This target presents a strongly basic, partly greasy surface. Its contact loops are crowded with arginine and lysine, yet among those charges lie leucine, valine, proline, tyrosine and tryptophan. A binder must answer the positive charge and also cover the nonpolar patches, and a side chain that suits one may not suit the other.

The target is a bacterial DUF4326 domain-containing protein: MPERVQLSRRRGYRKPEGAVVVARPSRWGNPFTVEEFGRHEAVRRYEQMIRWKLGDDPTLLDPLRGKDLACWCPFDGEPCHADVLLKLASEGETDD

The binder is a 90-residue helical minibinder, and the first incumbent is this starting design: SEEEEEEAEENKELYEMMKELLEAMDVDDDPKLAKLQKRVLAKLEKLFEKRKKNFAEAVDKALEVLEKQSQDREKVLSEIEAIFDEALAQ

Structure prediction before any mutation:
């Protein structure tokens, strides 16, 4: 199952091969900042935005399907936009 | 030596990670940003190929810029370019 992985500046760090970077300023970055909205509201707004875009383009998340997603967010129990992308990419999976 | 081989492998992995992070930036909507991205990528490659002593330090500084997750693509690329230009000048 695809998972979120954390990017790190730590010496010796290796990003897992095939993981897609979803941090700002990539195309998948969350434009709603924690500074302006707080962690939970920023992620909630991100999900609304992606669902709206999916309504317009159902293939939007195809590049992410089956891929681990890399971002800087720590594993601290708080929401992350990468988790939204993982969820929504899996909801759209239709393998025949 | 084993220490030298480990450093070279770490620098190769730093290069590949930095390249991937820069390439992940969406620049399709702005030809000026696309040119800047290419120029920064070329300078990263030059730092790596020249085996600059300060390569790892330069990449770490550039990663710090990316870790801030600024939405301002031009600012991010310009700051990283300045880091690489300084490193190439040394």
């Amino acid at each position: 199952m695809p998972e979120r992985v954390q990017l790190s500046r730590r010496r010796g760090y290796r990003k897992p091969e095939g993981a897609v970077v979803v941090a700002r300023p990539s195309r998948w970055g969350n434009p709603f900042t924690v500074e302006e909205f707080g962690r939970h509201e920023a992620v909630r707004r991100y999900e609304q935005m992606i669902r709206w875009k999916l309504g317009d383009d159902p293939t939007l998340l195809d590049p992410l399907r089956g891929k681990d997603l890399a971002c800087w967010c720590p594993f601290d129990g708080e929401p992350c936009h990468a988790d939204v992308l993982l969820k929504l990419a899996s909801e759209g999976e239709t393998d025949d | 030596s084993e220490e030298e081989e480990e450093e070279a492998e770490e620098n190769k992995e730093l290069y590949e990670m930095m390249k991937e992070l820069l390439e992940a930036m969406d620049v399709d909507d702005d030809p000026k940003l696309a040119k800047l991205q290419k120029r920064v990528l070329a300078k990263l490659e030059k730092l790596f190929e020249k085996r600059k002593k300060n390569f790892a330090e330069a990449v770490d500084k550039a990663l710090e810029v990316l870790e801030k997750q600024s939405q301002d693509r031009e600012k991010v690329l310009s700051e990283i370019e300045a880091i690489f230009d300084e490193a190439l000048a040394q």

In the starting model, helix 1 of the binder runs along target residues Leu7, Tyr13, Arg14, Lys15 and Val21. Helix 3 gathers around target Arg9 and Trp72, and the loops after these helices meet target Arg24, Pro25, Arg27 and Pro31. Everything here, structures and effects alike, is what a structure prediction model expects, not a measurement, and real binding may differ.

Each mutant below is built on the incumbent and replaces it only if it ranks better.

### Mutant 1: Arg73→Leu

Arg73→Leu swaps a long, charged side chain on helix 4 for a shorter, nonpolar one. Predicted binding is unchanged, so the incumbent keeps Arg73. In the incumbent, Arg73 only grazes target Pro25, whereas Leu73 settles against it. Elsewhere, binder Ala24 loses its contact with target Val21, and Gln71 loses a hydrogen bond to the backbone of target Pro31. The gain and the losses may offset each other.

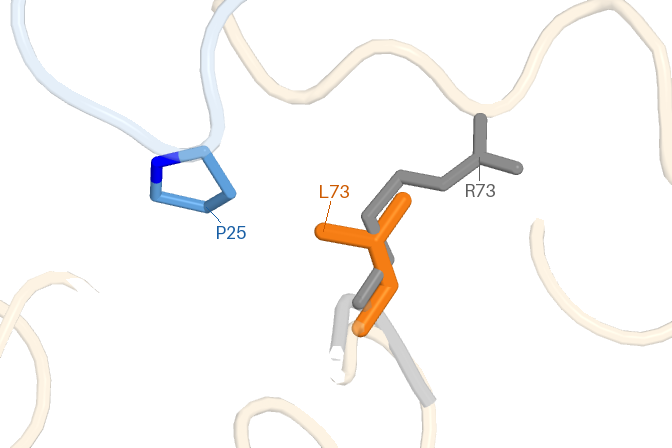
Arg73→Leu beside target Pro25, with the old side chain in gray, the new one in orange and the target in blue. Dashes in these pictures mark polar contacts in a single prediction; the description keeps to bonds found in a majority of the models.

### Mutant 2: Leu21→Ser/Asp60→Tyr

Leu21→Ser makes a helix 1 residue small and polar, while Asp60→Tyr replaces an acid on helix 3 with a large aromatic. The pair is predicted to destabilize the complex severely, and neither mutation is kept. In the incumbent, Leu21 covers target Leu7 and Val21, and Asp60 forms a salt bridge with target Arg9. The mutant has no reliably placed interface to read. Losing a nonpolar contact and a charge pair together plausibly hurts, but the two effects cannot be separated.

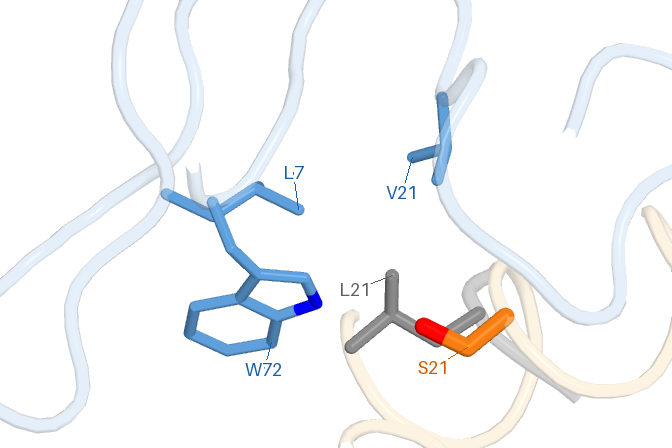
Leu21→Ser near target Leu7, Val21 and Trp72.

### Mutant 3: Glu13→Phe/Glu20→Asp

Both mutations lie on helix 1: Glu13→Phe trades an acid for an aromatic ring, and Glu20→Asp shortens an acid while keeping its charge. The mutant ranks better and becomes the incumbent, carrying both forward. Glu13 pairs with target Arg14 through a salt bridge; Phe13 gives that up but still lies against Arg14. Asp20 keeps both the contact and the salt bridge that Glu20 makes with target Lys15. Binder Glu10 also gains a hydrogen bond to the backbone of target Gly12. An aromatic ring can rest well against an arginine side chain, which may help, though the share of each mutation is unknown.

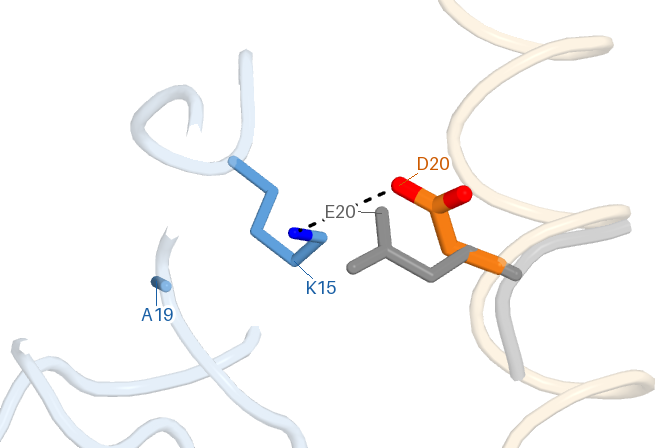
Glu20→Asp near target Lys15 and Ala19.

### Mutant 4: Glu2→Pro

Glu2→Pro places a rigid, uncharged residue near the start of helix 1. The change is computed to be favorable, and Pro2 joins the incumbent. Neither Glu2 nor Pro2 has a lasting contact with the target, so the interface does not explain the gain. Proline is often tolerated in the first turn of a helix, so an effect on the binder itself is possible, but that remains a guess.

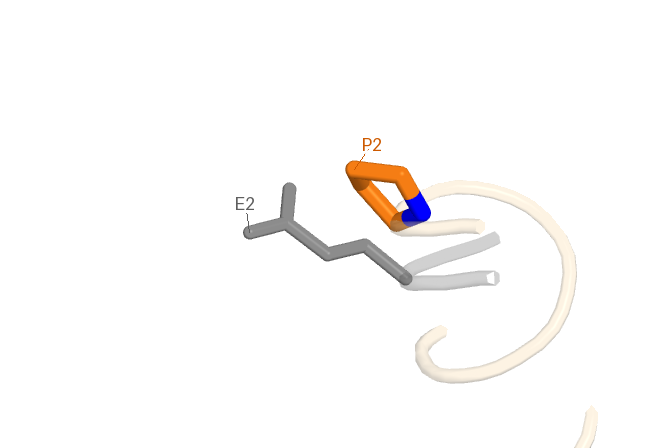
Glu2→Pro, with no target residue close enough to be drawn.

### Mutant 5: Met25→Ile/Gln71→Thr

Met25→Ile exchanges a flexible nonpolar side chain for a branched one in the loop after helix 1. Gln71→Thr shortens a polar side chain in the loop before helix 4. Together they are predicted to boost binding, and both are retained. Ile25 keeps Met25's contact with target Pro25. Gln71 touches target Arg24 and hydrogen-bonds to the backbone of target Pro31; Thr71 loses that bond and only skims Arg24. The lost hydrogen bond therefore seems dispensable, while Ile25 may suit Pro25 because it is nonpolar and less flexible. Which mutation brings the gain is not resolved.

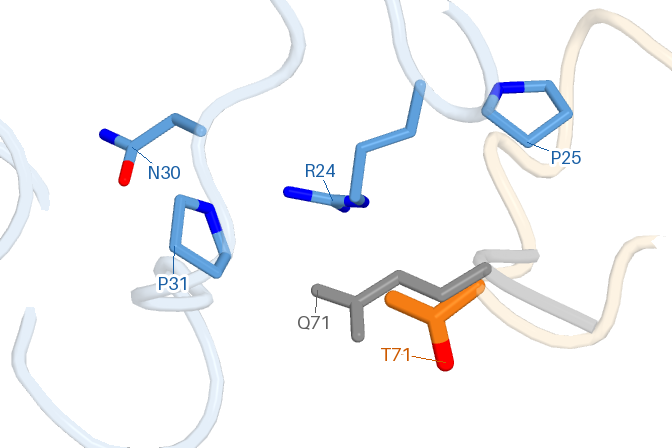
Gln71→Thr near target Arg24, Pro25, Asn30 and Pro31.

### Mutant 6: Leu21→Ile/Leu66→Tyr

Leu21→Ile is a subtle reshaping on helix 1; Leu66→Tyr adds a bulky, partly polar ring on helix 3. Predicted binding is greatly reduced, and the incumbent stands. Ile21 still meets target Val21 but loses Leu7. Leu66 makes only marginal contact with target Arg24, Pro25 and Trp72, whereas Tyr66 presses on all three as well as Val21 and Ala23, and hydrogen-bonds to the backbone of Ala23. Binder Val76 also reaches Pro25. More contact accompanies a much poorer rank, perhaps because the large ring crowds its surroundings.

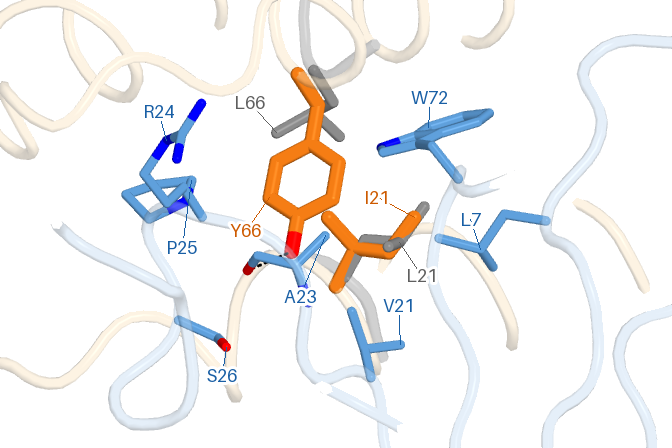
Leu66→Tyr and Leu21→Ile among target Leu7, Val21, Ala23, Arg24, Pro25, Ser26 and Trp72.

### Mutant 7: Leu63→Phe

Leu63→Phe enlarges a nonpolar side chain on helix 3. It ranks far worse, so Leu63 remains. Both residues lie against target Arg9, but with Phe63 the nearby binder Glu64 loses its salt bridge to Arg9. On helix 1, Met17 shifts its contacts, leaving target Lys15 and gaining Leu7. Extra bulk may disturb the arrangement around Arg9, even though the direct contact survives.

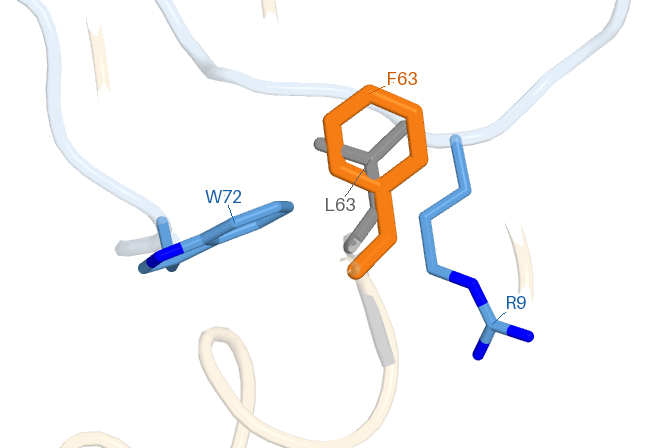
Leu63→Phe near target Arg9 and Trp72.

### Mutant 8: Glu6→Lys/Met17→Leu

Two helix 1 mutations are combined: Glu6→Lys reverses a charge, and Met17→Leu replaces one nonpolar side chain with a more compact one. The mutant is predicted to stabilize the complex, and both mutations enter the incumbent. Position 6 has no steady target contact in either form. Leu17 keeps Met17's contacts with target Tyr13 and Lys15. Binder Glu10 now also touches target Gly12, while Glu64 loses its salt bridge with Arg9, evidently without preventing the gain. The contacts do not show which mutation is responsible.

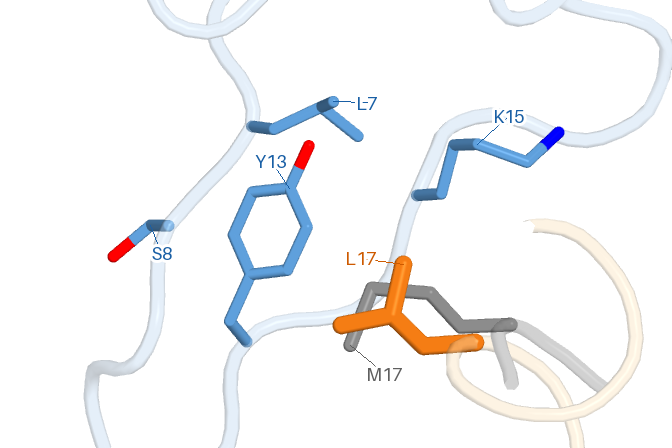
Met17→Leu near target Leu7, Ser8, Tyr13 and Lys15.

### Mutant 9: Glu10→Lys

Glu10→Lys reverses the charge of another helix 1 residue. This one is computed to be strongly unfavorable, and Glu10 stays. In the incumbent, Glu10 forms a salt bridge with target Arg11 and touches Gly12. With Lys10, the model no longer places the side chain dependably against the target. Like charges repel, so a lysine facing Arg11 is a likely reason. Position 6, which tolerates lysine in the incumbent, has no such partner.

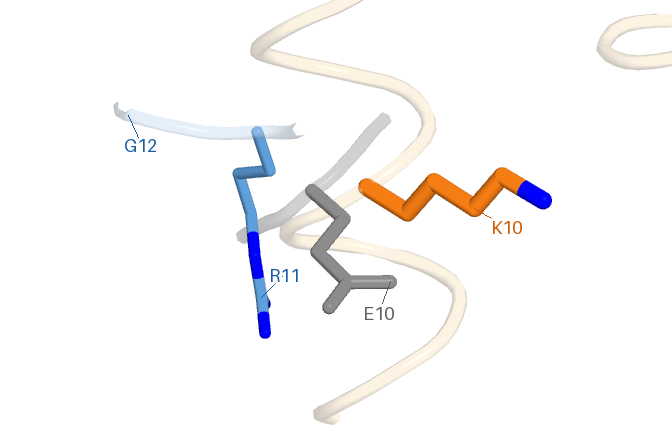
Glu10→Lys near target Arg11 and Gly12.

### Mutant 10: Glu7→Ser/Leu63→Glu

Glu7→Ser removes a charge from helix 1, and Leu63→Glu introduces one on helix 3. The mutant is predicted to diminish binding sharply, and the incumbent is unaltered. Glu7 has no steady target contact, whereas Leu63 lies against target Arg9. An acid near an arginine might look attractive, yet the predicted interface becomes too uncertain to interpret. Position 63 may need a nonpolar side chain, but the paired mutation leaves this open.

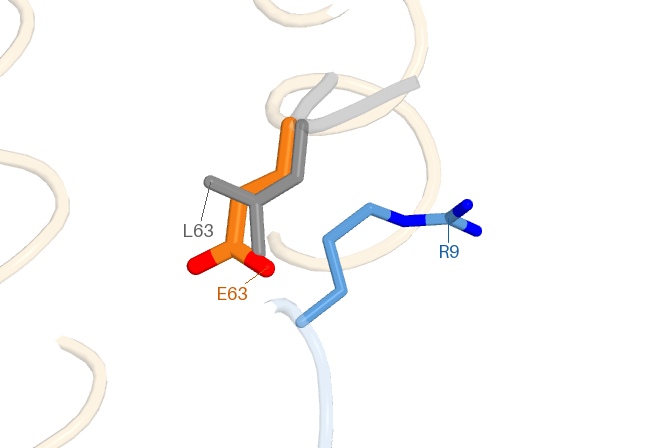
Leu63→Glu near target Arg9.

### Mutant 11: Glu67→Asp

Glu67→Asp keeps the negative charge on helix 3 but shortens the side chain. Predicted binding drops steeply, and Glu67 is kept. Glu67 forms a salt bridge with target Arg9 and also touches Trp72. With Asp67, neither contact can be read with confidence. Asp is shorter by one carbon, so it may not serve both neighbors. The contrast with position 20, where Asp keeps its salt bridge to Lys15, shows that the same swap can behave differently from site to site.

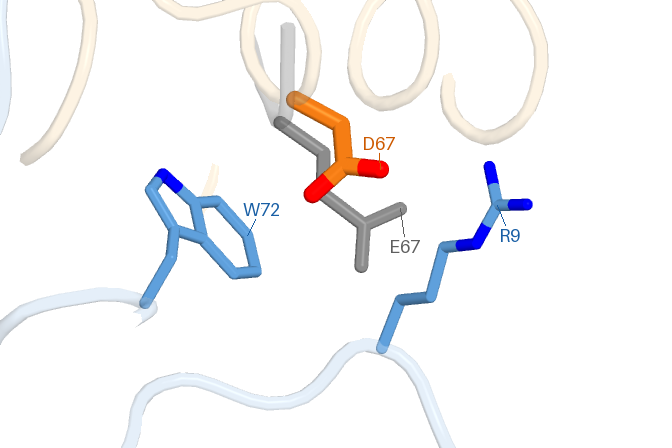
Glu67→Asp near target Arg9 and Trp72.

### Mutant 12: Leu14→Asp

Leu14→Asp puts an acid in place of a nonpolar residue on helix 1. It ranks better, and Asp14 joins the incumbent. Leu14 has no steady target contact; Asp14 forms a salt bridge with target Arg11 and hydrogen-bonds to the backbone of Gly12. Around it, binder Asn11 hydrogen-bonds to Arg11, Ala56 touches Arg11, and Phe13 reaches Gly12, while Leu17 loses contact with Lys15. The opposite charges of Asp14 and Arg11 offer a simple likely reason for the gain.

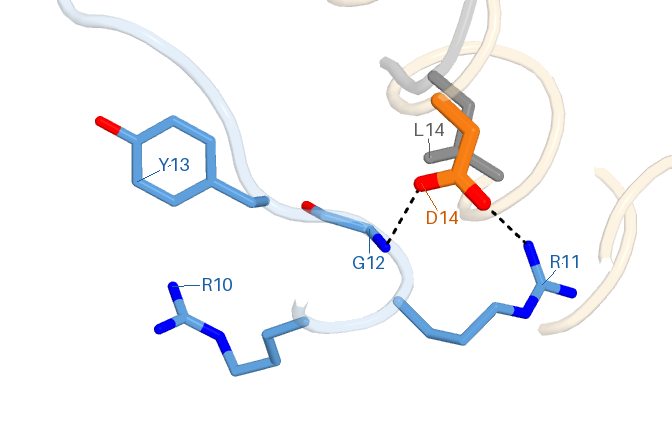
Leu14→Asp near target Arg10, Arg11, Gly12 and Tyr13.

### Mutant 13: Glu64→Ala

Glu64→Ala trims a charged helix 3 side chain to a small, neutral one. The two versions rank about equally, so the incumbent retains Glu64. Glu64 lies against target Arg9 without a salt bridge in this incumbent, and Ala64 hardly reaches it. Since little is lost with the side chain, Glu64 appears to contribute little here.

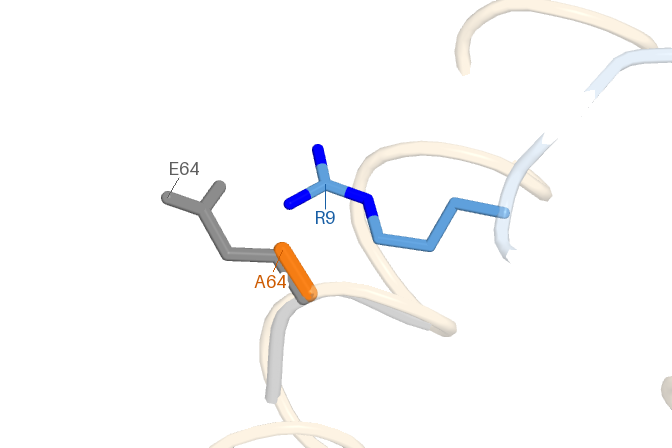
Glu64→Ala near target Arg9.

### Mutant 14: Leu17→Met

Leu17→Met restores the starting residue on helix 1, now in the presence of Asp14. The reversal is predicted to destabilize the complex, though not drastically, and Leu17 stays. Leu17 touches target Tyr13; Met17 touches both Tyr13 and Leu7, and the backbone of binder Glu10 gains a hydrogen bond to Arg11. The added contacts do not explain the poorer rank. Methionine's greater flexibility may count against it.

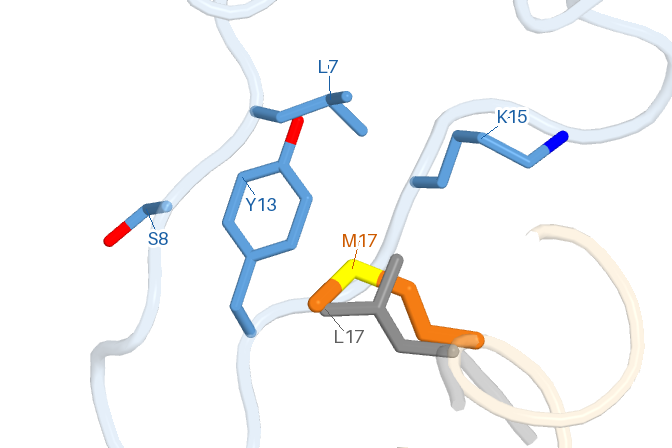
Leu17→Met near target Leu7, Ser8, Tyr13 and Lys15.

### Mutant 15: Glu67→Gln

Glu67→Gln keeps the length of the helix 3 side chain but removes its charge. Predicted binding is again much reduced, and Glu67 remains. Gln67 still touches target Arg9 and Trp72, and it replaces the salt bridge to Arg9 with a hydrogen bond. Shape and contact are nearly preserved, so the missing negative charge is the likeliest cause.

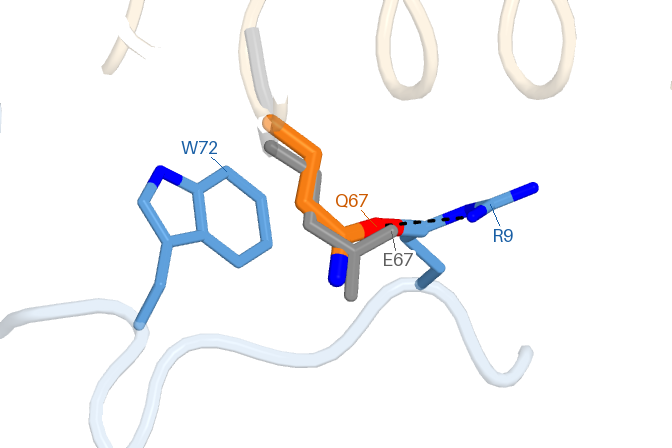
Glu67→Gln near target Arg9 and Trp72.

### Mutant 16: Ile25→Met/Glu64→Gln

Ile25→Met restores the starting loop residue, and Glu64→Gln neutralizes an acid on helix 3. The combination ranks far worse, leaving both incumbent residues in place. Ile25 rests on target Pro25 and Glu64 on Arg9, but the mutant's interface is not confidently modelled. Because Glu64→Ala alone changes little, suspicion falls on Met25. Gln is not Ala, however, so the cause stays unproven.

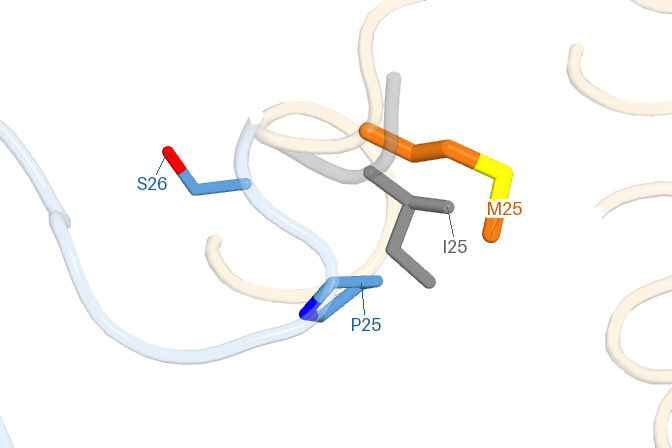
Ile25→Met near target Pro25 and Ser26.

### Mutant 17: Glu67→Lys

Glu67→Lys reverses the charge at this helix 3 position. The mutation is computed to be highly unfavorable, and Glu67 is kept. The salt bridge to target Arg9 and the contact with Trp72 give way to an arrangement the model cannot place with confidence. Lysine and Arg9 are both positive, so repulsion is the probable reason.

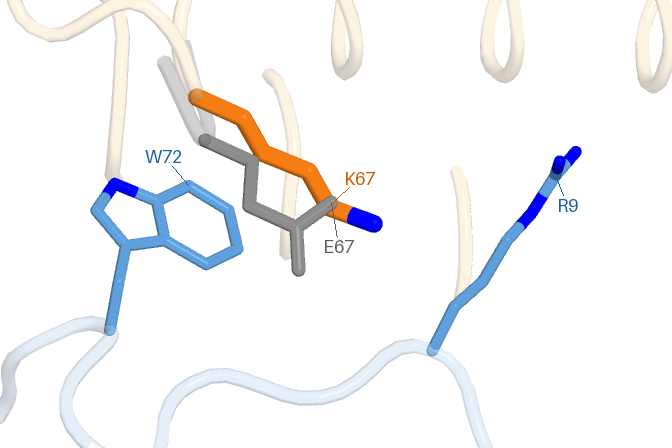
Glu67→Lys near target Arg9 and Trp72.

### What this target wants from a binder

The overall best design is the incumbent from Leu14→Asp. It carries Glu2→Pro, Glu6→Lys, Glu13→Phe, Leu14→Asp, Met17→Leu, Glu20→Asp, Met25→Ile and Gln71→Thr, and it ranks far better than the starting design: SPEEEKEAEENKFDYELMKDLLEAIDVDDDPKLAKLQKRVLAKLEKLFEKRKKNFAEAVDKALEVLEKQSTDREKVLSEIEAIFDEALAQ

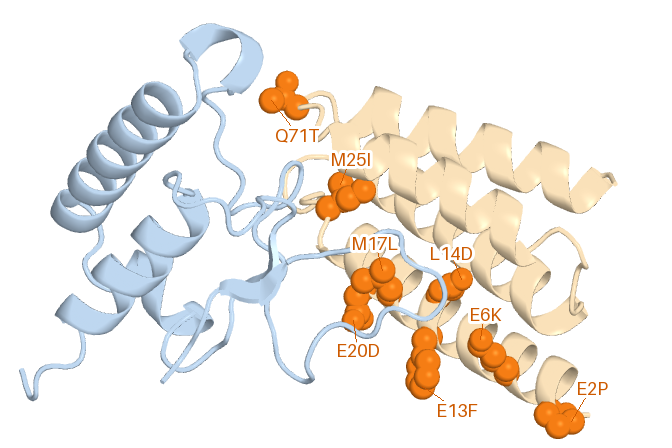
The whole final complex, with the target in pale blue, the binder in pale orange and the side chains that differ from the start as orange spheres.

The predictions favor acids where the binder faces the target's basic residues, each fitted to its place. Position 67 gives the clearest lesson: Asp, Gln and Lys all fail badly, so both the charge and the length of Glu appear to matter beside Arg9 and Trp72. Glu10 and Asp14 suit Arg11, and lysine at position 10 is best avoided. Asp20 keeps a salt bridge with Lys15, although its own share of the gain is unknown. Asp60 also pairs with Arg9, but its only replacement was tested alongside another mutation. Not every acid matters equally: Glu64 can become Ala at little predicted cost, and Phe13 sits in a better-ranked design than Glu13 did.

The nonpolar patches favor compact, greasy side chains. Leu17 beats Met17 beside Tyr13. Leu63 is preferred to the bulkier Phe against Arg9, and Glu63 fails in a pair. Leu21 at Leu7 and Val21, and Ile25 at Pro25, look sensible to keep, though the evidence for each comes from combined mutations. The same doubt applies to avoiding Tyr66.

Finally, contacts alone are a poor guide. Tyr66 and Met17 both come with added contacts and a worse rank, while Pro2 helps without touching the target. On this surface, the predictions reward the right charge and a close fit more than sheer contact.